# Designing a nanobody against emfourin

The target is emfourin, a bacterial inhibitor of protealysin: MELTISVVRSGGIAGMRTAWDVHLDDSADDAESWRSLIEDCPWDAAPDVAKPDRFVYRITVNDRTVTVPESAIGPWRALTDRVRDAAERAGGPAR

The starting nanobody, numbered sequentially along its chain: QVQLVESGGGLVQAGDSLRLSCAASGRTSSTRTMAWFRQAPGKEREFVAAIGGVTEYEYYADSVRGRFTISKDNAKNTVNLRMNSLKSEDTAIYYCAAMRRGESSSIFTSSGYAYWGQGTQVTVSS

Computed backbone of the complex, before any changes:
């Protein structure tokens, strides 16, 4: 099964929006480590509603999406950092 | 098959500290998030703390936040719970639990955990 991972950070001053995307197929050398990291995220624990003047992250893995305010990003930080790092190696964030 | 064995329980006085340890053995590569739950007499088993297998993010119940610290030692396949500023309401049997990889699960409920230890008693006297 292919992995498509999208992280969109929105909000802050002037409503900034930054997006990072990663695509992997099952043959990628690190596909298992990505799946382990995704699995460890708290998909079943919905965070509180985002505050209007803070950054909000929209994280999508295939057909699963969660919206996480910056104040609750802690459990997701390992995933969002890895997505950003991977997207930046491939040519920078998609805006 | 995964086996979990808790140790470090005992009788202490309020204000004391105690360190619980959970040793995992068997097919430990099939586990991910590990947690501590506790059960006092006449109460439901309740979540105490968890640590992600890969993320290593630490989760705490509100009643223990700031007093308890969960940690793991991947080389020894152990998860530890350091309990400071113990109170009488911390008296319970403490259980180590682990999630199985490849299953959807909830961090904060006992039904999310596939493997369980036998428990270790912690008693906090006034």
């Amino acid at each position: 099964m292919e992995l498509t991972i999208s992280v969109v950070r929105s909000g802050g001053i002037a409503g900034m929006r930054t997006a990072w995307d990663v695509h992997l197929d099952d043959s990628a050398d690190d596909a298992e480590s990505w799946r382990s990291l995704i699995e460890d995220c708290p998909w079943d624990a919905a965070p509180d509603v985002a505050k209007p003047d803070r950054f909000v992250y929209r994280i999508t893995v295939n057909d699963r999406t969660v919206t996480v305010p910056e104040s609750a990003i802690g459990p997701w930080r390992a995933l969002t950092d890895r997505v950003r790092d991977a997207a930046e190696r491939a040519g920078g964030p998609a805006r | 098959q995964v086996q979990l064995v808790e140790s470090g329980g005992g009788l202490v006085q309020a204000g004391d500290s105690l360190r619980l340890s959970c040793a995992a053995s068997g097919r430990t590569s099939s586990t991910r998030t590990m947690a501590w739950f506790r059960q006092a007499p006449g109460k439901e088993r309740e979540f105490v703390a968890a640590i992600g297998g890969v993320t290593e993010y630490e989760y705490y119940a509100d009643s223990v936040r700031g007093r308890f610290t969960i940690s793991k030692d991947n080389a020894k396949n152990t998860v530890n719970l350091r309990m400071n500023s113990l109170k009488s309401e911390d008296t319970a049997i403490y259980y180590c639990a682990a999630m199985r990889r490849g299953e959807s699960s909830s961090i904060f409920t006992s039904s999310g955990y596939a493997y369980w230890g036998q428990g270790t008693q912690v008693t906090v006297s006034s």

Every structure and outcome here reflects how a prediction model sees the interface, and none comes from an experiment.

## CDR2 and its neighbours at target Glu39 and Asp40

The first variant changes the binder's glycine 52 to serine and arginine 100 to histidine. In the parent, the best design so far, these residues only graze target Asp40 and Glu39, respectively. The variant comes out behind in the prediction. Ser52 now rests against Asp40, while binder Thr55 gives up its packing there for target Ala78, and His100 remains marginal. The added side chain may displace a useful neighbour, though losing a positive charge near an acidic surface could also matter.

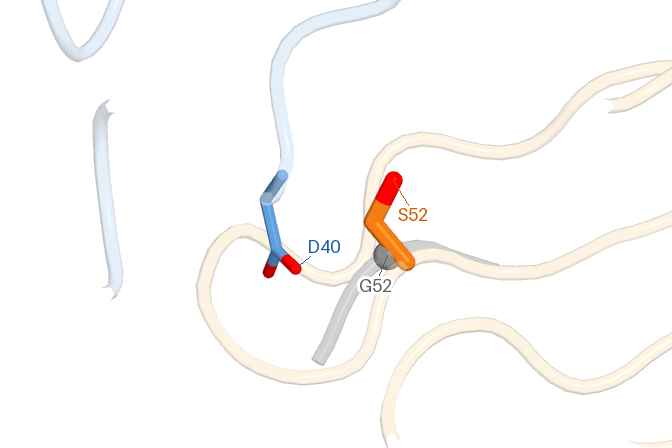
Glycine 52 to serine beside target Asp40, with the old side chain gray, the new one orange and target residues blue. Only one of the repeated predictions is pictured each time, with dashes for its possible hydrogen bonds; the text goes by what most predictions agree on, which may be fewer bonds.

The next edits are tyrosine 59 to valine and glycine 102 to glutamine. Tyr59 lies against target Pro75, and the backbone of Gly102 hydrogen-bonds to target Glu39. The modelled interface deteriorates sharply, leaving no reliable pose. Valine probably cannot replace an aromatic ring against proline, and glutamine may crowd a close backbone approach.

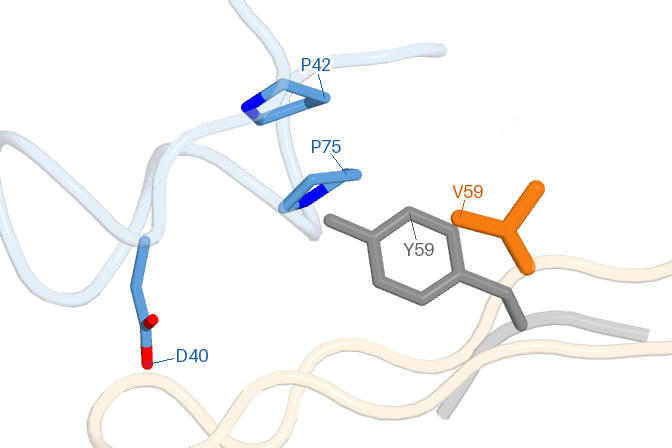
Tyrosine 59 to valine, with target Asp40, Pro42 and Pro75.

Now valine 54 goes to proline and arginine 101 to glutamate. Val54 packs against target Ser36, Leu37 and Asp40, with a backbone hydrogen bond to Asp40. Arg101 hydrogen-bonds to Ser36 and forms a salt bridge with target Glu39. This variant is predicted to bind much worse, and its placement is uncertain. Both edits are suspect: proline has no backbone NH to donate, and glutamate puts like charges face to face.

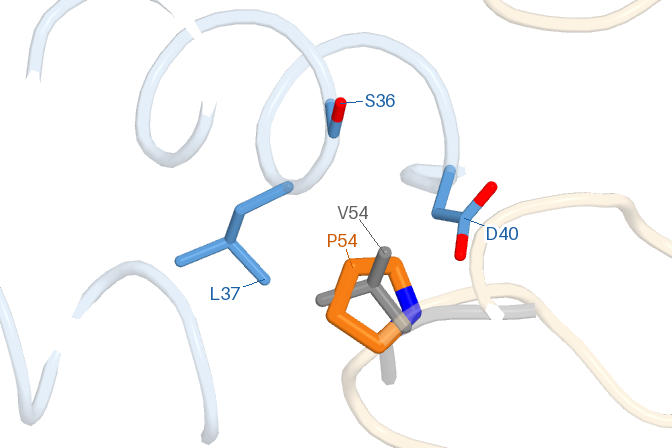
Valine 54 to proline, overlaid on the parent's pose, with target Ser36, Leu37 and Asp40.

Glycine 52 to tyrosine comes with threonine 55 to methionine. Gly52 brushes target Asp40, which Thr55 both packs against and hydrogen-bonds through its backbone. The pair is predicted to destabilize the complex severely. No dependable pose remains to inspect, but larger side chains may leave CDR2 too little room to close around the aspartate.

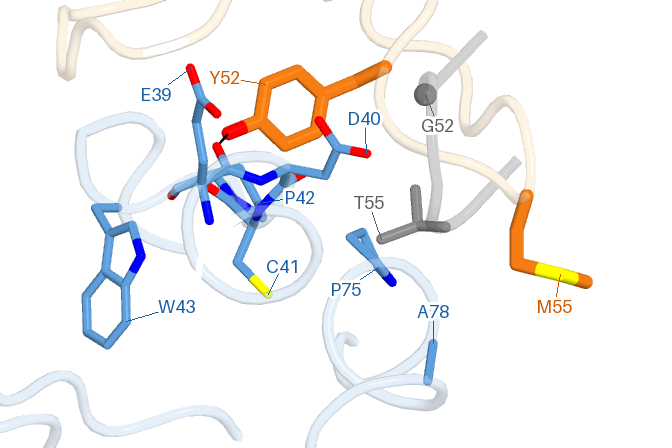
Glycine 52 to tyrosine and threonine 55 to methionine, with target Glu39 through Trp43, Pro75 and Ala78.

## CDR1 and CDR3

One variant combines arginine 32 to histidine with phenylalanine 108 to tryptophan. Arg32 forms salt bridges with target Glu39 and Asp40, packs on Glu39 and hydrogen-bonds to its backbone. Phe108 just reaches target Ala45. The variant is far inferior by the score and finds no clear position on the target. Histidine is shorter and mostly neutral, but the bulkier tryptophan could equally be responsible.

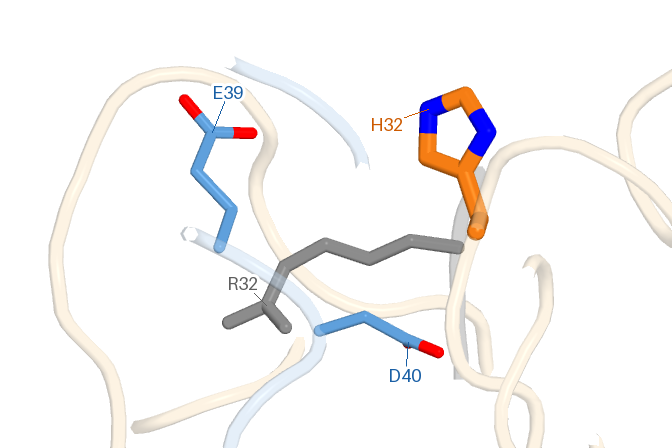
Arginine 32 to histidine, with target Glu39 and Asp40.

Another combines arginine 32 to tyrosine with serine 104 to tyrosine. Arg32 has the acidic partners just described, and Ser104 skims target Asp44. The modelled interface improves, and this variant becomes the parent. The pose shifts, leaving Tyr32 without a lasting contact, while Tyr104 hydrogen-bonds to target Asp63 and the backbone of Val61 and packs against Arg64. Binder Thr33, Thr55 and Tyr59 gain hydrogen bonds to target Asp40, although binder Val54 stops packing on it. A long ring tipped with a hydroxyl plausibly gives CDR3 a new anchor, and the salt bridges of Arg32 appear dispensable in this pose.

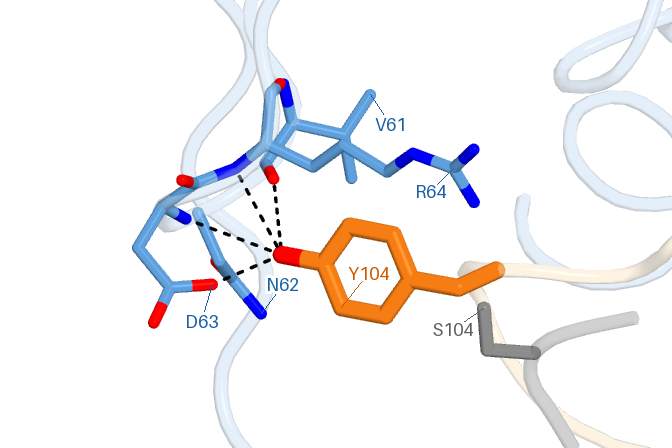
Serine 104 to tyrosine, with the old binder overlaid on the new pose beside target Val61, Asn62, Asp63 and Arg64.

## CDR2 and CDR3 along the acidic surface

Glycine 52 to serine returns, this time with glutamate 56 to aspartate. Both original residues sit at the fringe of target Asp40. The variant falls far behind in the prediction, with no trustworthy pose. Such faint contacts do not explain so large a loss, though every replacement of Gly52 has accompanied a setback.

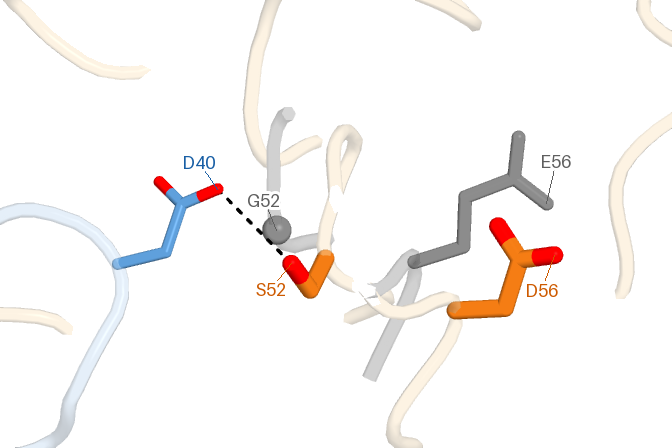
Glycine 52 to serine and glutamate 56 to aspartate, near target Asp40.

Tyrosine 59 to arginine is paired with tyrosine 104 to leucine. Tyr59 now lies against target Pro42 and Pro75 and hydrogen-bonds to the backbone of Asp40, while Tyr104 engages target Val61, Asp63 and Arg64. Predicted binding is much worse, and the model cannot settle on an arrangement. Arginine probably fits the prolines less well than a ring does, and leucine cannot form side-chain hydrogen bonds.

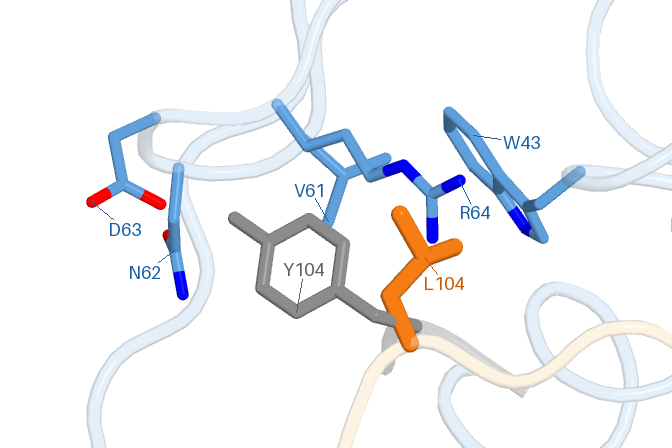
Tyrosine 104 to leucine, overlaid on the parent's pose, with target Trp43 and Val61 through Arg64.

Next, glycine 53 changes to valine and arginine 101 to isoleucine. The backbone of Gly53 hydrogen-bonds to target Asp40. Arg101 forms salt bridges with target Glu32 and Glu39 and a hydrogen bond with Ser36. The modelled interface deteriorates so far that no pose is credible. Isoleucine offers the glutamates no countercharge, and a branched valine may strain the CDR2 turn.

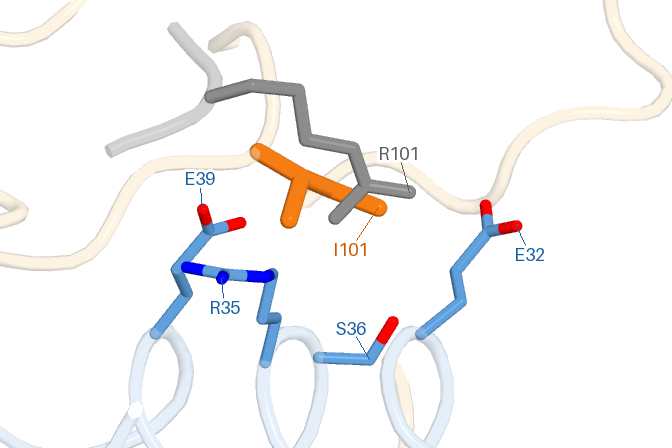
Arginine 101 to isoleucine, with target Glu32, Arg35, Ser36 and Glu39.

Glycine 53 to leucine is tested alongside glutamate 103 to serine. Gly53 supplies its backbone bond to target Asp40, whereas Glu103 hardly meets target Glu39 and Asn62. By the score the variant is greatly inferior, and its docking is unresolved. Since Glu103 has little contact to lose, suspicion leans toward the added bulk at position 53.

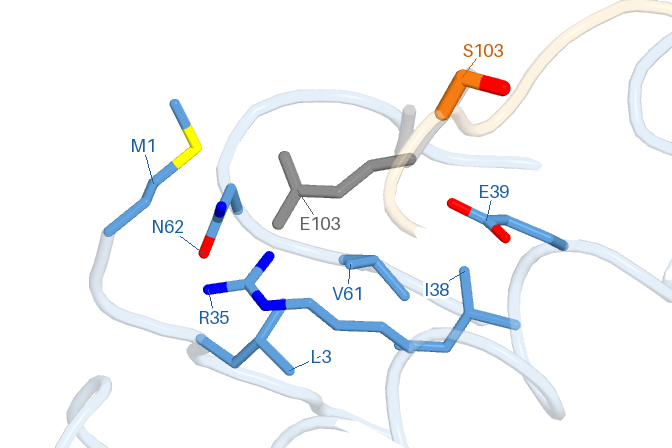
Glutamate 103 to serine, overlaid on the parent's pose, with target Met1, Leu3, Ile38, Glu39 and Asn62.

In CDR3, tyrosine 104 goes to leucine and serine 105 to aspartate. Tyr104 holds the target's Val61, Asp63 and Arg64, and Ser105 rests on target Glu39. These edits are predicted to destabilize the complex greatly, and no firm pose emerges. The likely costs are the missing tyrosine hydroxyl and a new carboxylate pressed against a glutamate.

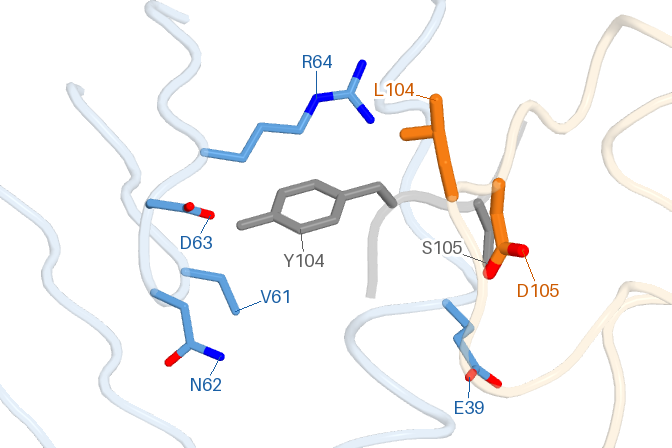
Tyrosine 104 to leucine and serine 105 to aspartate, overlaid on the parent's pose, with target Glu39 and Val61 through Arg64.

Tyrosine 57 to arginine accompanies methionine 99 to arginine. Tyr57 covers target Gly74 and Pro75, and Met99 makes only glancing contact with target Glu39. The variant comes out far behind in the prediction and lacks a convincing pose. Positive charge is apparently not enough, even on an acidic target: the glycine and proline offer a surface for a ring but no charged partner.

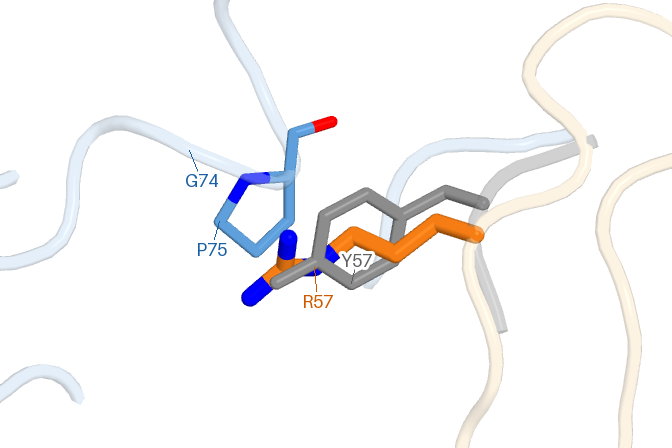
Tyrosine 57 to arginine, with target Gly74 and Pro75.

## CDR3 and the target loops around Trp43 and Asp63

Here glycine 102 becomes lysine and tyrosine 104 becomes tryptophan. Gly102 bonds through its backbone to target Glu39, and Tyr104 reaches target Val61, Asp63 and Arg64. The variant is predicted to bind worse. Lys102 only grazes Glu39, and Trp104 abandons the tyrosine's partners for a faint contact with target Trp43. Binder Val54 regains its packing on target Asp40, but this does not compensate. An aromatic ring alone seems insufficient at position 104, and lysine's charge yields no salt bridge.

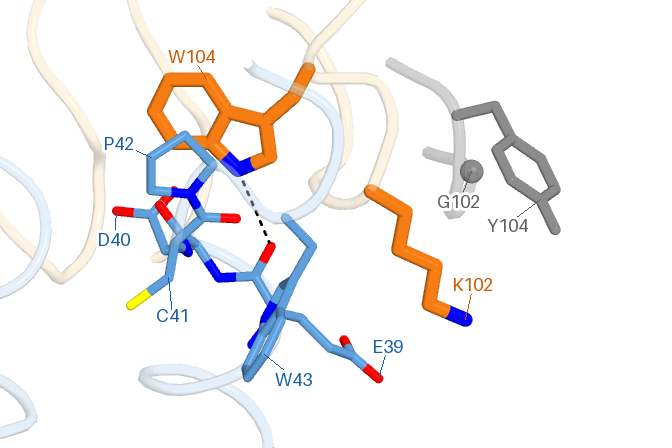
Tyrosine 104 to tryptophan and glycine 102 to lysine, with the old binder overlaid on the new pose beside target Glu39 through Trp43.

Tyrosine 59 to arginine is now combined with tyrosine 104 to glutamine. Tyr59 contacts target Asp40, Pro42 and Pro75, and Tyr104 the loop around target Asp63. The modelled interface deteriorates badly, with no believable placement. Glutamine can hydrogen-bond but lacks tyrosine's reach and flat face. The edit at position 59 could also account for the loss, as it has already appeared in a similar collapse.

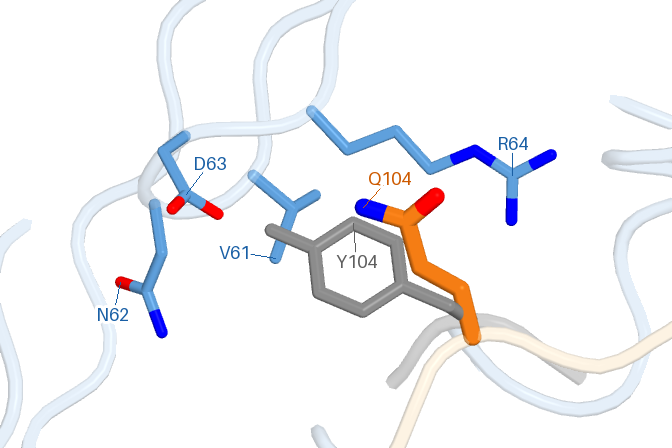
Tyrosine 104 to glutamine, overlaid on the parent's pose, with target Val61 through Arg64.

The following variant reverts tyrosine 104 to serine and changes phenylalanine 108 to tyrosine. Tyr104 has its usual partners, target Val61, Asp63 and Arg64. Phe108 now packs against target Pro42, Asp44 and Ala45, with a backbone hydrogen bond to Asp44. The result is inferior by the score. Tyr108 preserves these contacts except for Pro42, whereas Ser104 is left merely brushing target Glu39. That contrast points to position 104 as the likelier cause.

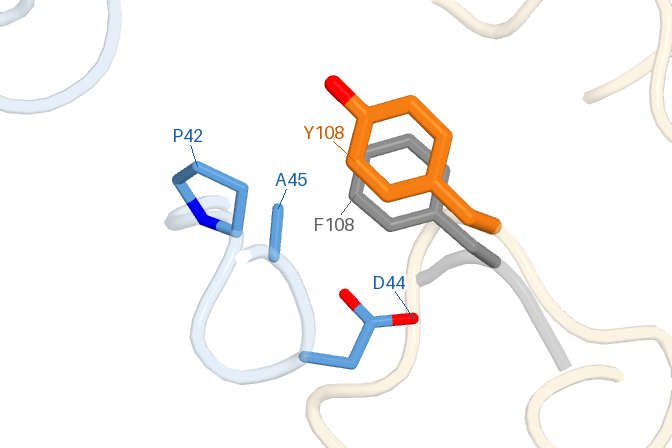
Phenylalanine 108 to tyrosine, with target Pro42, Asp44 and Ala45.

## The rim of the interface and the Asp40 contact

Glutamate 103 to leucine is made together with serine 111 to aspartate. Glu103 lies at the edge of target Glu39 and Asn62, and Ser111 has no persistent contact. The variant comes out ahead in the prediction and takes over as parent. Leu103 packs against target Leu3 and Ile38, while Asp111 stays clear of the target. Covering a hydrophobic patch and removing a negative charge beside Glu39 are plausible gains, although an indirect effect of Asp111 cannot be excluded.

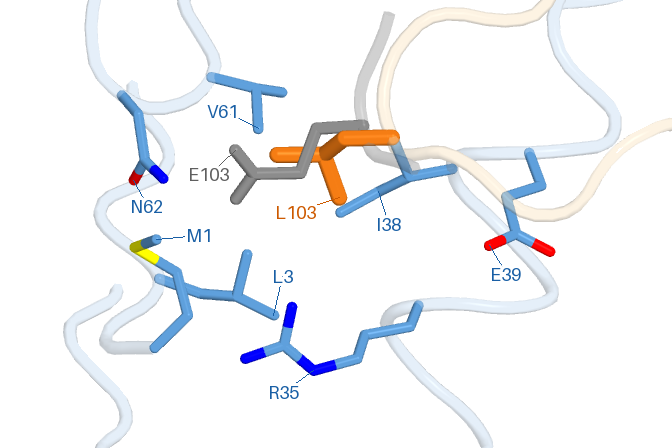
Glutamate 103 to leucine, with target Met1, Leu3, Ile38, Glu39 and Asn62.

Glycine 53 to leucine reappears with aspartate 111 to serine. Gly53 still bonds to target Asp40 through its backbone, and Asp111 has no regular partner. The variant is predicted to bind far worse, and its pose is indeterminate. Earlier parents docked well with Ser111, so the leucine is the probable cause, consistent with a turn that needs glycine's small size or flexibility.

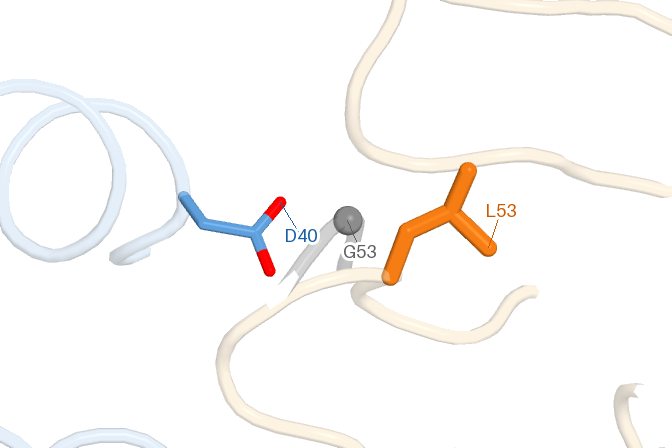
Glycine 53 to leucine, beside target Asp40.

In CDR1, tyrosine 32 changes to arginine and threonine 33 to asparagine. Tyr32 makes no sustained contact, and Thr33 hydrogen-bonds to target Asp40. The edits are predicted to stabilize the complex, and both pass into the new parent. Asn33 hydrogen-bonds to the backbone of target Glu39 instead, and binder Arg101 gains packing on that residue. Arg32 does not recover its original salt bridges. The longer amide at position 33 may fit this pose better, though the arginine could help through long-range attraction.

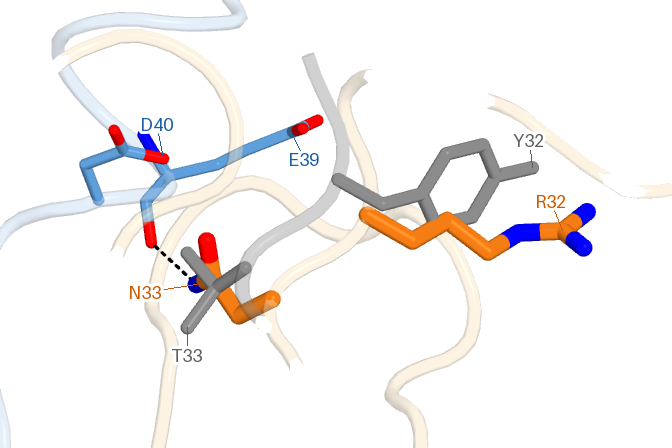
Threonine 33 to asparagine and tyrosine 32 to arginine, with target Glu39 and Asp40.

Tyrosine 57 to serine is joined by leucine 103 to isoleucine. Tyr57 lies over target Gly74 and Pro75, and Leu103 nestles against target Met1, Leu3 and Ile38. The modelled interface deteriorates steeply, and no secure pose is found. Serine presumably leaves the proline uncovered, while isoleucine, branching closer to the backbone, may fit the hydrophobic patch poorly.

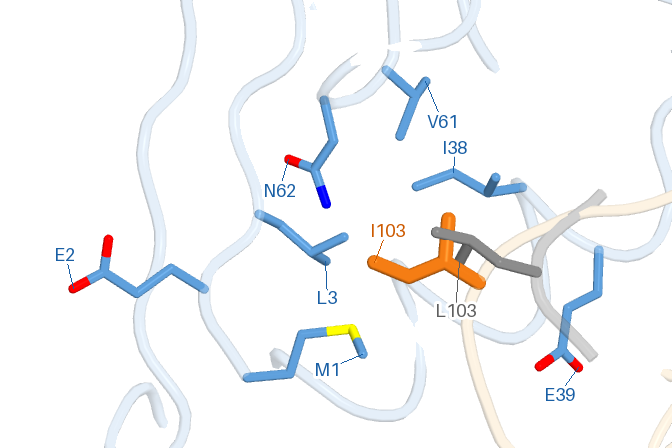
Leucine 103 to isoleucine, with target Met1, Leu3, Ile38, Glu39 and Val61.

## What the predictions favor on emfourin

The best design carries threonine 33 to asparagine, glutamate 103 to leucine, serine 104 to tyrosine and serine 111 to aspartate, with Arg32 restored. Its interface is modelled with confidence, and it is predicted to bind far better than the starting nanobody.

Its sequence is: QVQLVESGGGLVQAGDSLRLSCAASGRTSSTRNMAWFRQAPGKEREFVAAIGGVTEYEYYADSVRGRFTISKDNAKNTVNLRMNSLKSEDTAIYYCAAMRRGLYSSIFTSDGYAYWGQGTQVTVSS

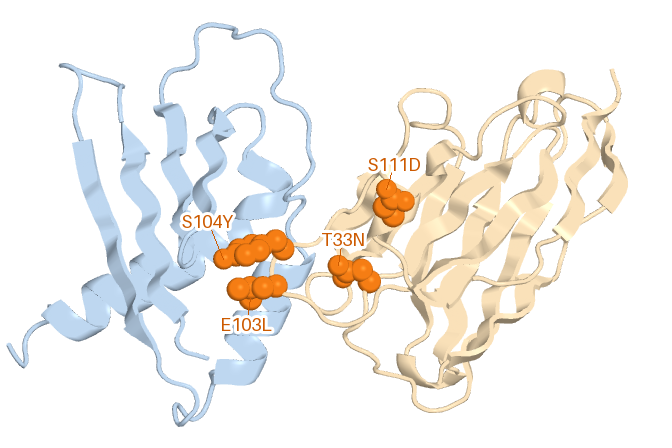
The whole final complex, with the target pale blue, the binder pale orange and side chains that differ from the start as orange spheres.

Because edits came in pairs, the preferences at individual positions are inferences. At the centre, the predictions favor a close fit of hydrogen bonds around target Glu39 and Asp40. Binder Gly53, Val54 and Thr55 present their backbone to Asp40, and binder Asn33, Gly102 and Ser105 bond to Glu39. Binder Arg101 supplies the positive charge for target Glu32 and Glu39.

Around this centre, they favor side chains matched to particular patches. Binder Tyr57 and Tyr59 lay their rings against target Pro75, and binder Ile107 and Phe108 cover target Pro42. Leucine at binder position 103 suits target Met1, Leu3 and Ile38. Tyrosine at position 104 combines packing on target Trp43, Val61 and Arg64 with hydrogen bonds to Val61 and Asp63, and no variant with another residue there matches its parent.

The predictions argue against side chains at binder glycines 52, 53 and 102, proline at 54, loss of the positive charge at 101, an acid at 105, and replacing the tyrosines at 57, 59 or 104.